# Substitutions in a nanobody against FtsQ

A tryptophan on a β-strand, together with leucines and a valine from a neighboring helix, formed a hydrophobic patch at this site on FtsQ, a cell division protein of Enterobacteriaceae. None of the binders described here was made or assayed; their structures and binding effects are all computed.

Target sequence: MKVLQGYREMGQMLAKDRFTLKEAAMTARRSWQLTLNNDIKLNLGRGDTMKRLARFVELYPVLQQQAQTDGKRISYVDLRYDSGAAVGWAPLPPEESTQQQNQAQAEQQ

Starting nanobody: QVQLVESGGGLVQAGGSLRLSCAASGSISPIQRIGWYRQAPGKQRELVAAIFSNGKTYYADSVKGRFTISRDNAKNTVYLQMNSLKPGDTAVYYCNLIQLVGGFFKEYWGQGTQVTVSS

Co-folded model of the target and the binder:
Amino acid sequence: MKVLQGYREMGQMLAKDRFTLKEAAMTARRSWQLTLNNDIKLNLGRGDTMKRLARFVELYPVLQQQAQTDGKRISYVDLRYDSGAAVGWAPLPPEESTQQQNQAQAEQQ
Amino acid sequence: QVQLVESGGGLVQAGGSLRLSCAASGSISPIQRIGWYRQAPGKQRELVAAIFSNGKTYYADSVKGRFTISRDNAKNTVYLQMNSLKPGDTAVYYCNLIQLVGGFFKEYWGQGTQVTVSS
């Protein structure tokens, strides 16, 4: 099943960079939407999803630096573009959201 | 528009050194991150080293202590000094620049320069 195979491939790619895929959904229009374990939501759209997911991984350190500078967290990343991303920001969550810090901030990034 | 031109690649013996350059031109400011990726045949592109807008640097674990990234703002050029090269460093090296323009994180890529390390 394409949804299950896509889920596995995206999960494997994300795991290399210490992200954990919490949820993946394909909309009625066959657009992928992902939620990571740190509650970041990704819009991958309908085409070239693995390339777009790779772009998220490549952009993440820059996004995290900006989040730290502004005192905010990354809420969503819209990757439905050829050469970049639009980002939605949200206030930092209460203390019980430490999993975001542990998983997204792995010393390797 | 931003253009990135890499240079300095080539063939070198294991244990040797190379210095890569990336000259940036066009509307390059503001820069959120500039750095180097590499891609070996059959592998995913990986971030090797970067300089962020706040001056912090990043290095992949596989190159820490051997590679040094630096920037010459007057020339809009970033360098990657690669020492103690290993055959596993063989790859095409790409310059990458990320800007934040109007709430959008825009990426630019160079054409790449080949680095080949012979044992």

Residues were numbered sequentially along each chain, without an antibody numbering scheme. Each mutant was built from and compared with the parent, the best design up to that point.

In the starting model, the binder's CDR3 paired backbone to backbone with target Ser83 and Ala85. Its Phe104 lay across target Tyr81, Gly84, Ala85 and Ala86, while its Phe105 reached the patch around target Trp89. The binder's other loops and framework met the target helix between Glu58 and Gln65.

## CDR3 and the strand edge

With F52K+G103I+F104D+K106R, FtsQ was predicted to find the binder a far looser partner. No reliable pose emerged. The mutant put charges where binder Phe52 had covered target Pro61, Val62 and Gln65 and where Phe104 had covered the strand, plausibly a poor trade on uncharged surfaces. Binder positions 103 and 106 had only grazed the target.

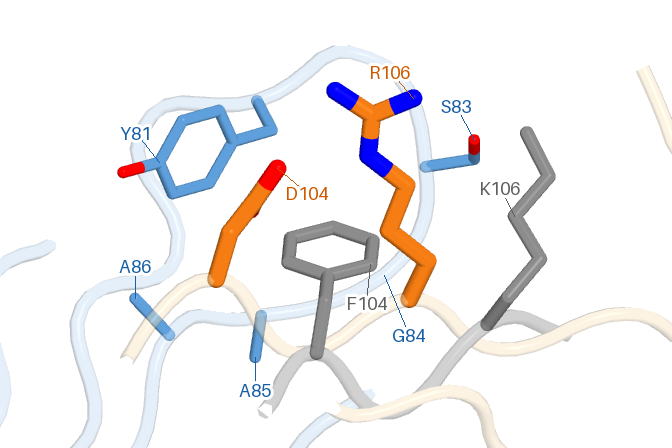
F104D and K106R near target Tyr81 and Ser83 to Ala86, with old side chains in gray, new ones in orange and target residues in blue. These views use one predicted model apiece and draw its polar contacts as dashes; the text counts only contacts that most of the models share.

With F105Y+E107A in place, modelled binding was weaker than for the parent. Binder Tyr105 kept its backbone bond and gained target Leu59, but lost Val62 and Gln66; a hydroxyl may suit this nonpolar patch poorly. Binder Ala107 removed a like charge near target Glu58, but gave up the backbone bond to Ser83 and most contact with Leu59.

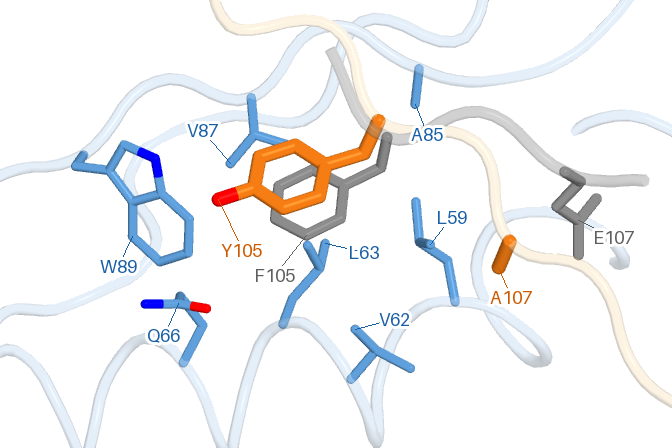
F105Y and E107A among target Leu59, Val62, Leu63, Val87 and Trp89.

The Y58F+F104N binder was expected to bind less avidly than the parent. Binder position 58, in CDR2, had no lasting contact either way. The small, polar Asn104 touched only target Ala86, and the backbone bond to target Ser83 disappeared, suggesting that the phenyl ring helped seat CDR3.

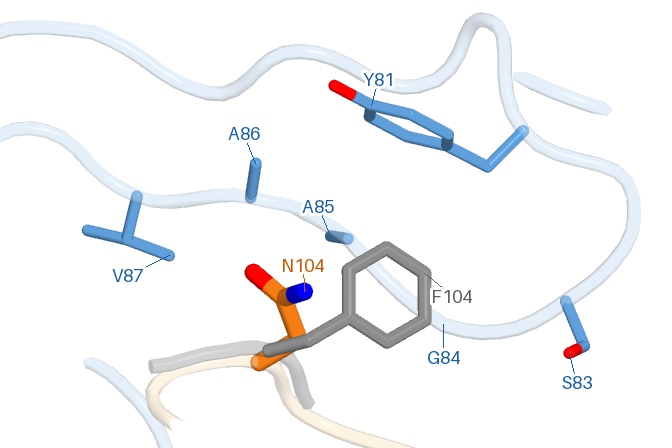
F104N beside target Tyr81, Gly84, Ala85 and Ala86.

With R33I+E107D, the binder's predicted rank fell below the parent's. The pose changed: binder Ile33, in CDR1, met target Leu4 instead of Val62, and binder Asp107 hydrogen-bonded to target Tyr7. These contacts therefore said little about either side chain's fit at the original site.

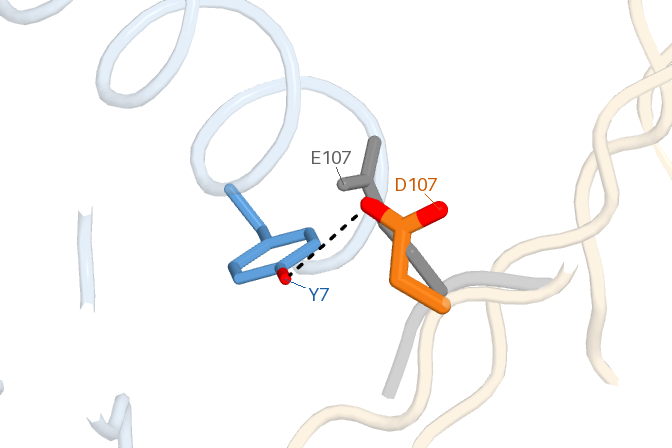
E107D near target Tyr7, with the old binder laid onto the new pose.

R33N+G103M was predicted to make the binder a much looser partner for FtsQ. No dependable complex was obtained. Asparagine may have been too short to replace binder Arg33 against target Val62, and methionine may have crowded the strand where binder Gly103 had brushed target Ala86 and Val87.

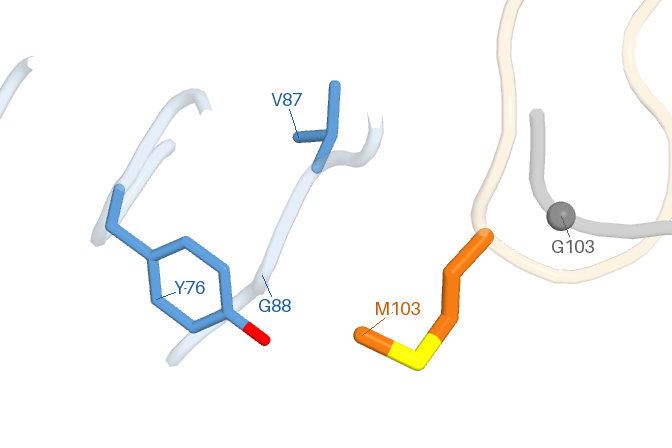
G103M near target Tyr76, Val87 and Gly88.

With F104A+E107H, computed binding was far weaker than for the parent. The pose was again unresolved. Alanine removed the ring covering the target strand, while histidine replaced the glutamate that had rested on target Leu59. Any relief of repulsion from target Glu58 was apparently insufficient.

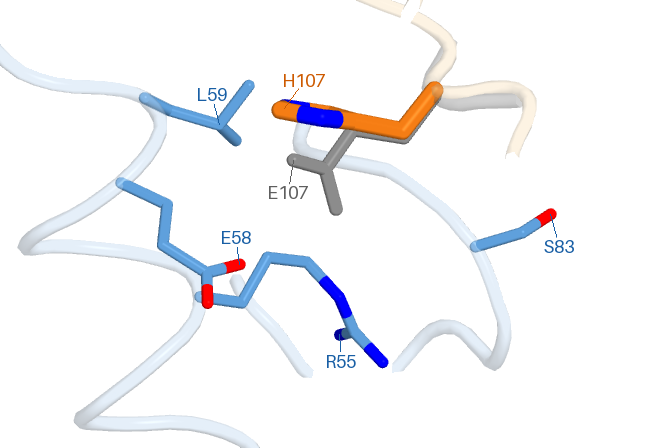
E107H, laid onto the parent's pose, near target Arg55, Glu58, Leu59 and Ser83.

## CDR1, CDR2 and the helix face

The S53N+K56R binder was expected to bind more avidly than the parent. Binder Ser53 had made no steady contact, whereas the longer Asn53 hydrogen-bonded to target Gln65, a natural partner for another amide. Binder position 56 stayed off the target, and binder Gln32 settled against target Val62. The new bond was a plausible cause, although it was not isolated. This mutant became the parent.

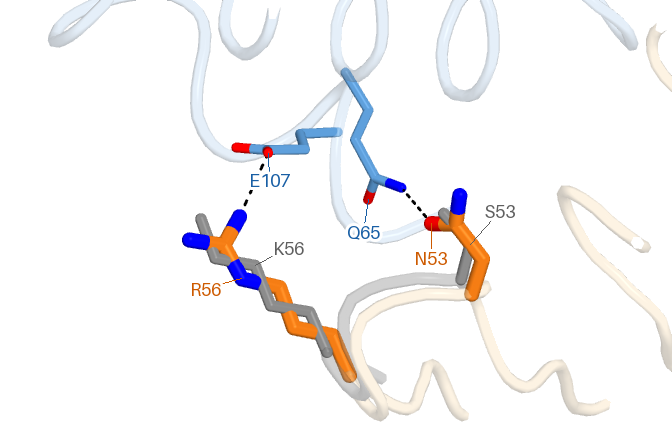
S53N and K56R with target Gln65 and Glu107.

With N54H+F105M, the binder was predicted to rank far below the parent. Binder Asn54 had grazed target Gln65, and His54 bonded to target Thr69 instead. Binder Met105 kept the backbone bond and touched the helix, but lost target Gln66, Val87 and Trp89. Binder Leu100 picked up the Trp89 contact, yet a flexible methionine seemed a poor replacement for a ring spanning helix and strand.

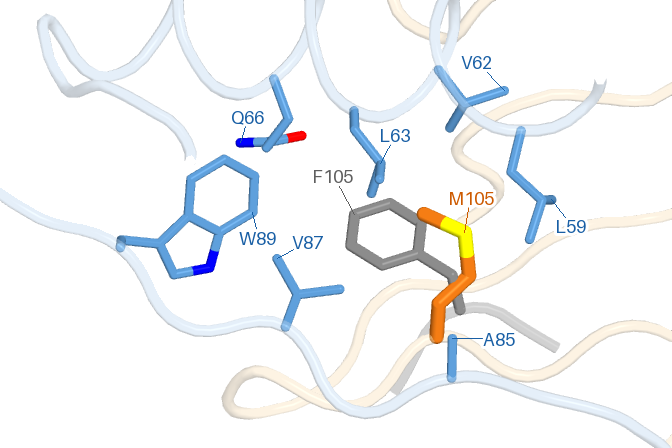
F105M among target Leu59, Val62, Leu63, Val87 and Trp89.

With R33L+E107A, FtsQ was expected to find the binder a far looser partner. Binder Leu33 rested on target Val62, as arginine had. Binder Ala107 again lacked the backbone bond to target Ser83 and scarcely reached Leu59, suggesting that removing the acid was not enough when little side chain remained.

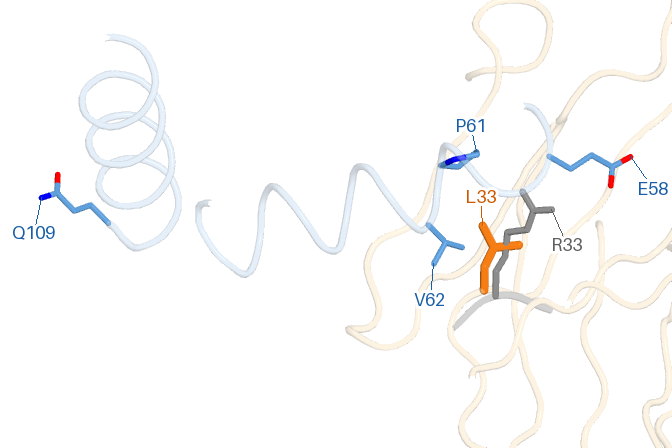
R33L near target Glu58, Pro61 and Val62.

With Q32N+R56S+T57Q+L100I in place, modelled binding was much weaker than for the parent. Binder Asn32 traded packing on target Val62 for a hydrogen bond to Gln66, and binder Ile100 pressed on target Leu63 and Gln66; positions 56 and 57 stayed clear. Meanwhile, binder Ile98 lost target Leu59 and binder Phe105 lost target Gln66 and Val87. The new peripheral contacts may have disturbed the central packing.

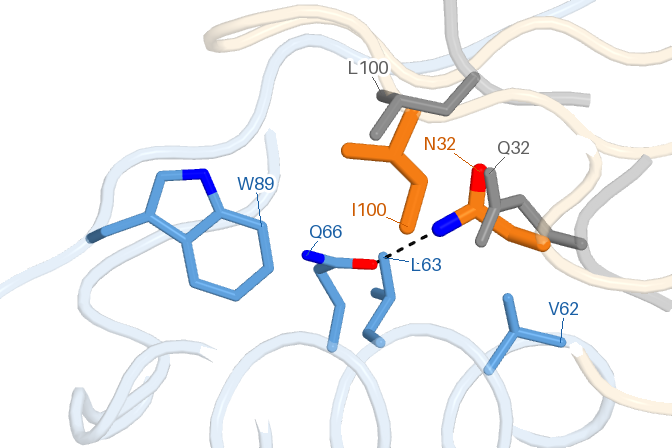
L100I and Q32N near target Val62, Leu63, Gln66 and Trp89.

The R33M+N53Q binder was expected to bind less avidly than the parent. Binder Met33 preserved the contact with target Val62, but binder Gln53 lost the bond to target Gln65, as though the extra methylene misplaced its amide. The backbone bond from CDR3 to target Ser83 was also lost.

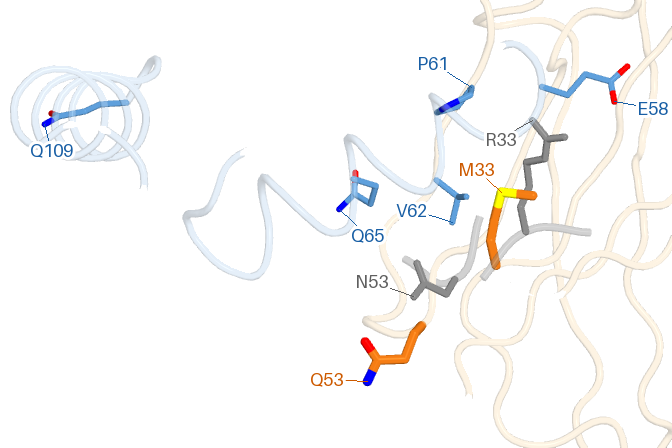
R33M and N53Q near target Pro61, Val62 and Gln65.

## The two ends of the helix face

With F52L+E107L, the binder's predicted rank rose above the parent's. Binder Leu52 retained only target Gln65 from the broader footprint of phenylalanine. Binder Leu107 removed the like charge near target Glu58, packed against Arg55 and Leu59, and kept the backbone bond to Ser83. Unlike alanine, leucine appeared to supply useful bulk as well as neutrality, though its effect was not separated from that of F52L. Both substitutions were carried forward.

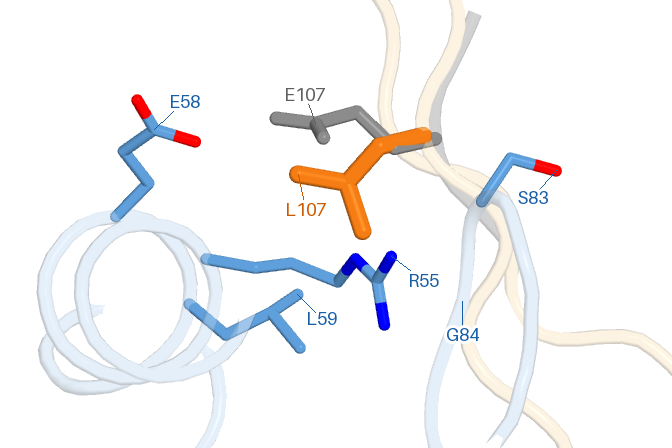
E107L among target Arg55, Glu58, Leu59 and Ser83.

N54G+L100M+F104L+L107V was predicted to make the binder a far looser partner for FtsQ. Binder Val107 reproduced leucine's contacts, while positions 54 and 100 lost their light touches on target Gln65 and Gln66. Binder Leu104 held target Tyr81 and Ala86 but left Gly84 and Ala85, perhaps because a branched side chain covers a flat surface less well than a ring.

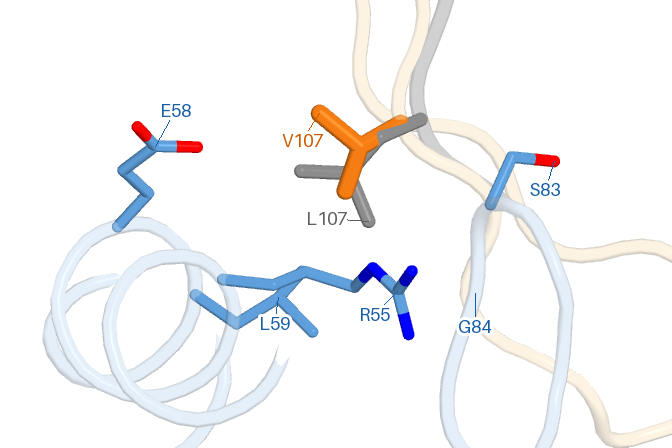
L107V among target Arg55, Glu58, Leu59 and Ser83.

With I28V+R33L+Y58L+G102N, computed binding was stronger than for the parent. Binder Leu58 reached target Pro61, a nonpolar contact that tyrosine had not made, and binder Asn54 now packed against and hydrogen-bonded to target Gln65. Binder Leu33 stayed on target Val62, while Val28 and Asn102 made no lasting contact. No single substitution could be credited, but R33L was evidently tolerable here, despite its earlier showing with E107A. This mutant became the parent.

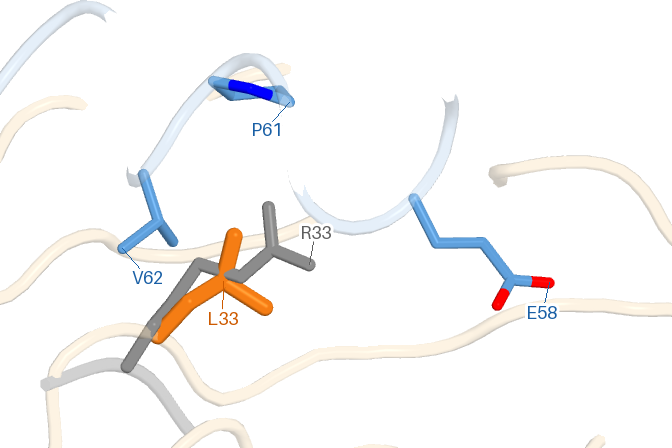
R33L near target Glu58, Pro61 and Val62.

## The hydrophobic center and its rim

The I98R+F104I binder was expected to bind far less avidly than the parent. It had no trustworthy pose. Binder Ile98, in CDR3, had sat on target Leu59 and Val62, where burying an arginine would probably be costly. Isoleucine at 104 also removed the ring from the target strand.

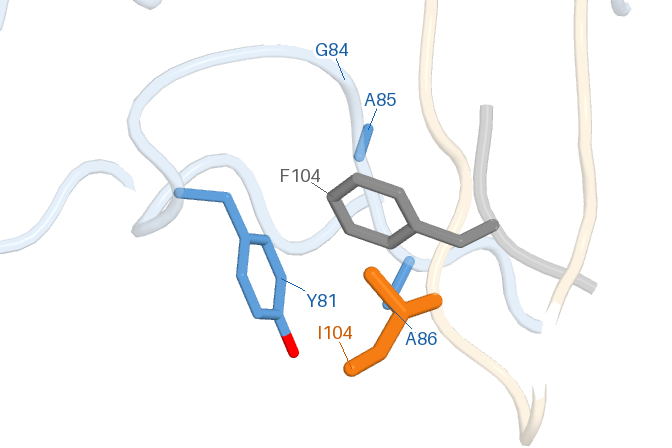
F104I beside target Tyr81, Gly84, Ala85 and Ala86.

With L52F+N53G+F104L+L107S, the binder was predicted to rank far below the parent. Binder Phe52 regained target Pro61 and Val62, but binder Leu58 lost target Pro61, and binder Gly53 could not keep the bond to target Gln65. Binder Leu104 lost target Gly84. Binder Ser107 bonded to target Glu58 at the expense of the Arg55 and Leu59 packing and the Ser83 backbone bond, probably an unfavorable exchange.

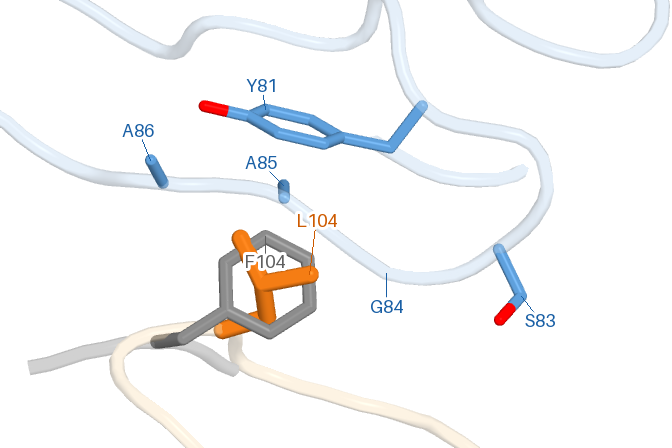
F104L beside target Tyr81 and Ser83 to Ala86.

With N54Y+K106Q, FtsQ was expected to find the binder an essentially unchanged partner. Binder Gln106 hydrogen-bonded to the side chain and backbone of target Ser83, which lysine had only skimmed. Binder Tyr54 lost asparagine's bond to target Gln65, although binder Asn53 added a backbone bond there. Gains and losses may have cancelled, and the parent was retained.

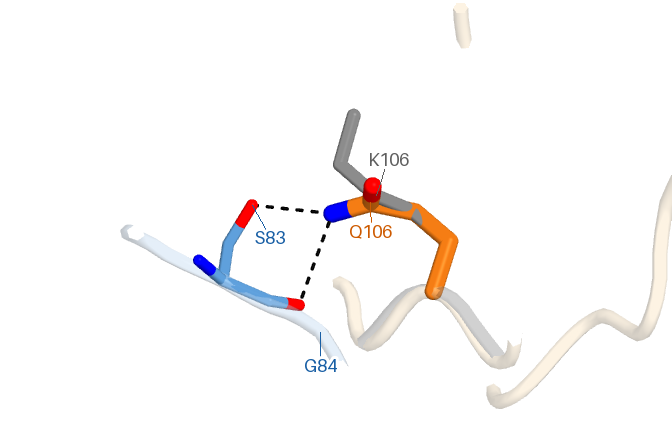
K106Q near target Ser83 and Gly84.

With L33M+L52E in place, modelled binding was weaker than for the parent. Binder Met33 and Glu52 still touched target Val62 and Gln65, respectively, but binder Asn54 lost its hold on target Gln65. An acid without a charged partner may have unsettled CDR2.

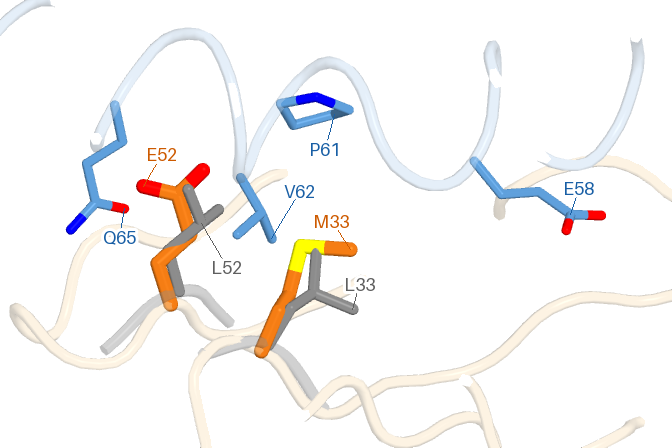
L52E and L33M near target Pro61, Val62 and Gln65.

The L52A+N53Y+F104T+F105V binder was expected to bind far less avidly than the parent. No credible pose remained. The mutant shrank both CDR3 phenylalanines and altered two binder residues that had engaged target Gln65, so the loss could not be assigned to one position.

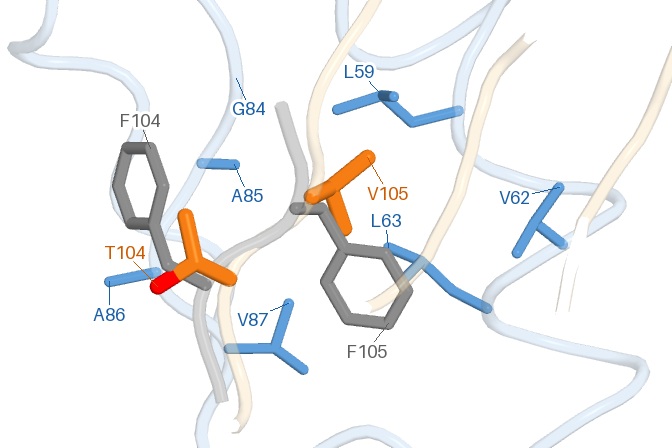
F105V and F104T near target Leu59, Val62, Leu63 and Gly84 to Val87.

## The interface as a whole

The best design overall carried I28V+R33L+F52L+S53N+K56R+Y58L+G102N+E107L. It was predicted to bind far better than the starting nanobody, with a confidently modelled interface.

Final sequence: QVQLVESGGGLVQAGGSLRLSCAASGSVSPIQLIGWYRQAPGKQRELVAAILNNGRTLYADSVKGRFTISRDNAKNTVYLQMNSLKPGDTAVYYCNLIQLVNGFFKLYWGQGTQVTVSS

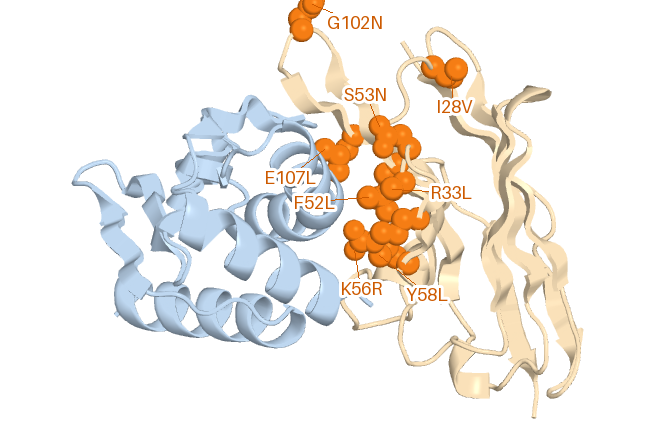
The final complex, with the target in pale blue, the binder in pale orange and side chains that differ from the start as orange spheres.

The predictions favored a hydrophobic CDR3 held by backbone bonds to target Ser83 and Ala85. Binder Phe104 covered target Tyr81 and Gly84 to Ala86, binder Phe105 joined the helix to target Val87 and Trp89, and binder Ile98 lay on target Leu59 and Val62. Every mutant that replaced one of these was predicted to bind less well, although each carried other substitutions too.

Around this center, the models favored leucine at binder 107 against target Arg55 and Leu59, aliphatic side chains at binder 33 and 58 against target Val62 and Pro61, and binder Leu52, Asn53 and Asn54 around target Gln65. Target Glu58 was met by the binder's framework, through a salt bridge from Arg45 and packing from Tyr37 and Trp109.

The predictions argued against charges at binder 52, 98 or 104, an acid or a very small side chain at 107, bulk at 103, and new peripheral hydrogen bonds gained at the cost of central packing.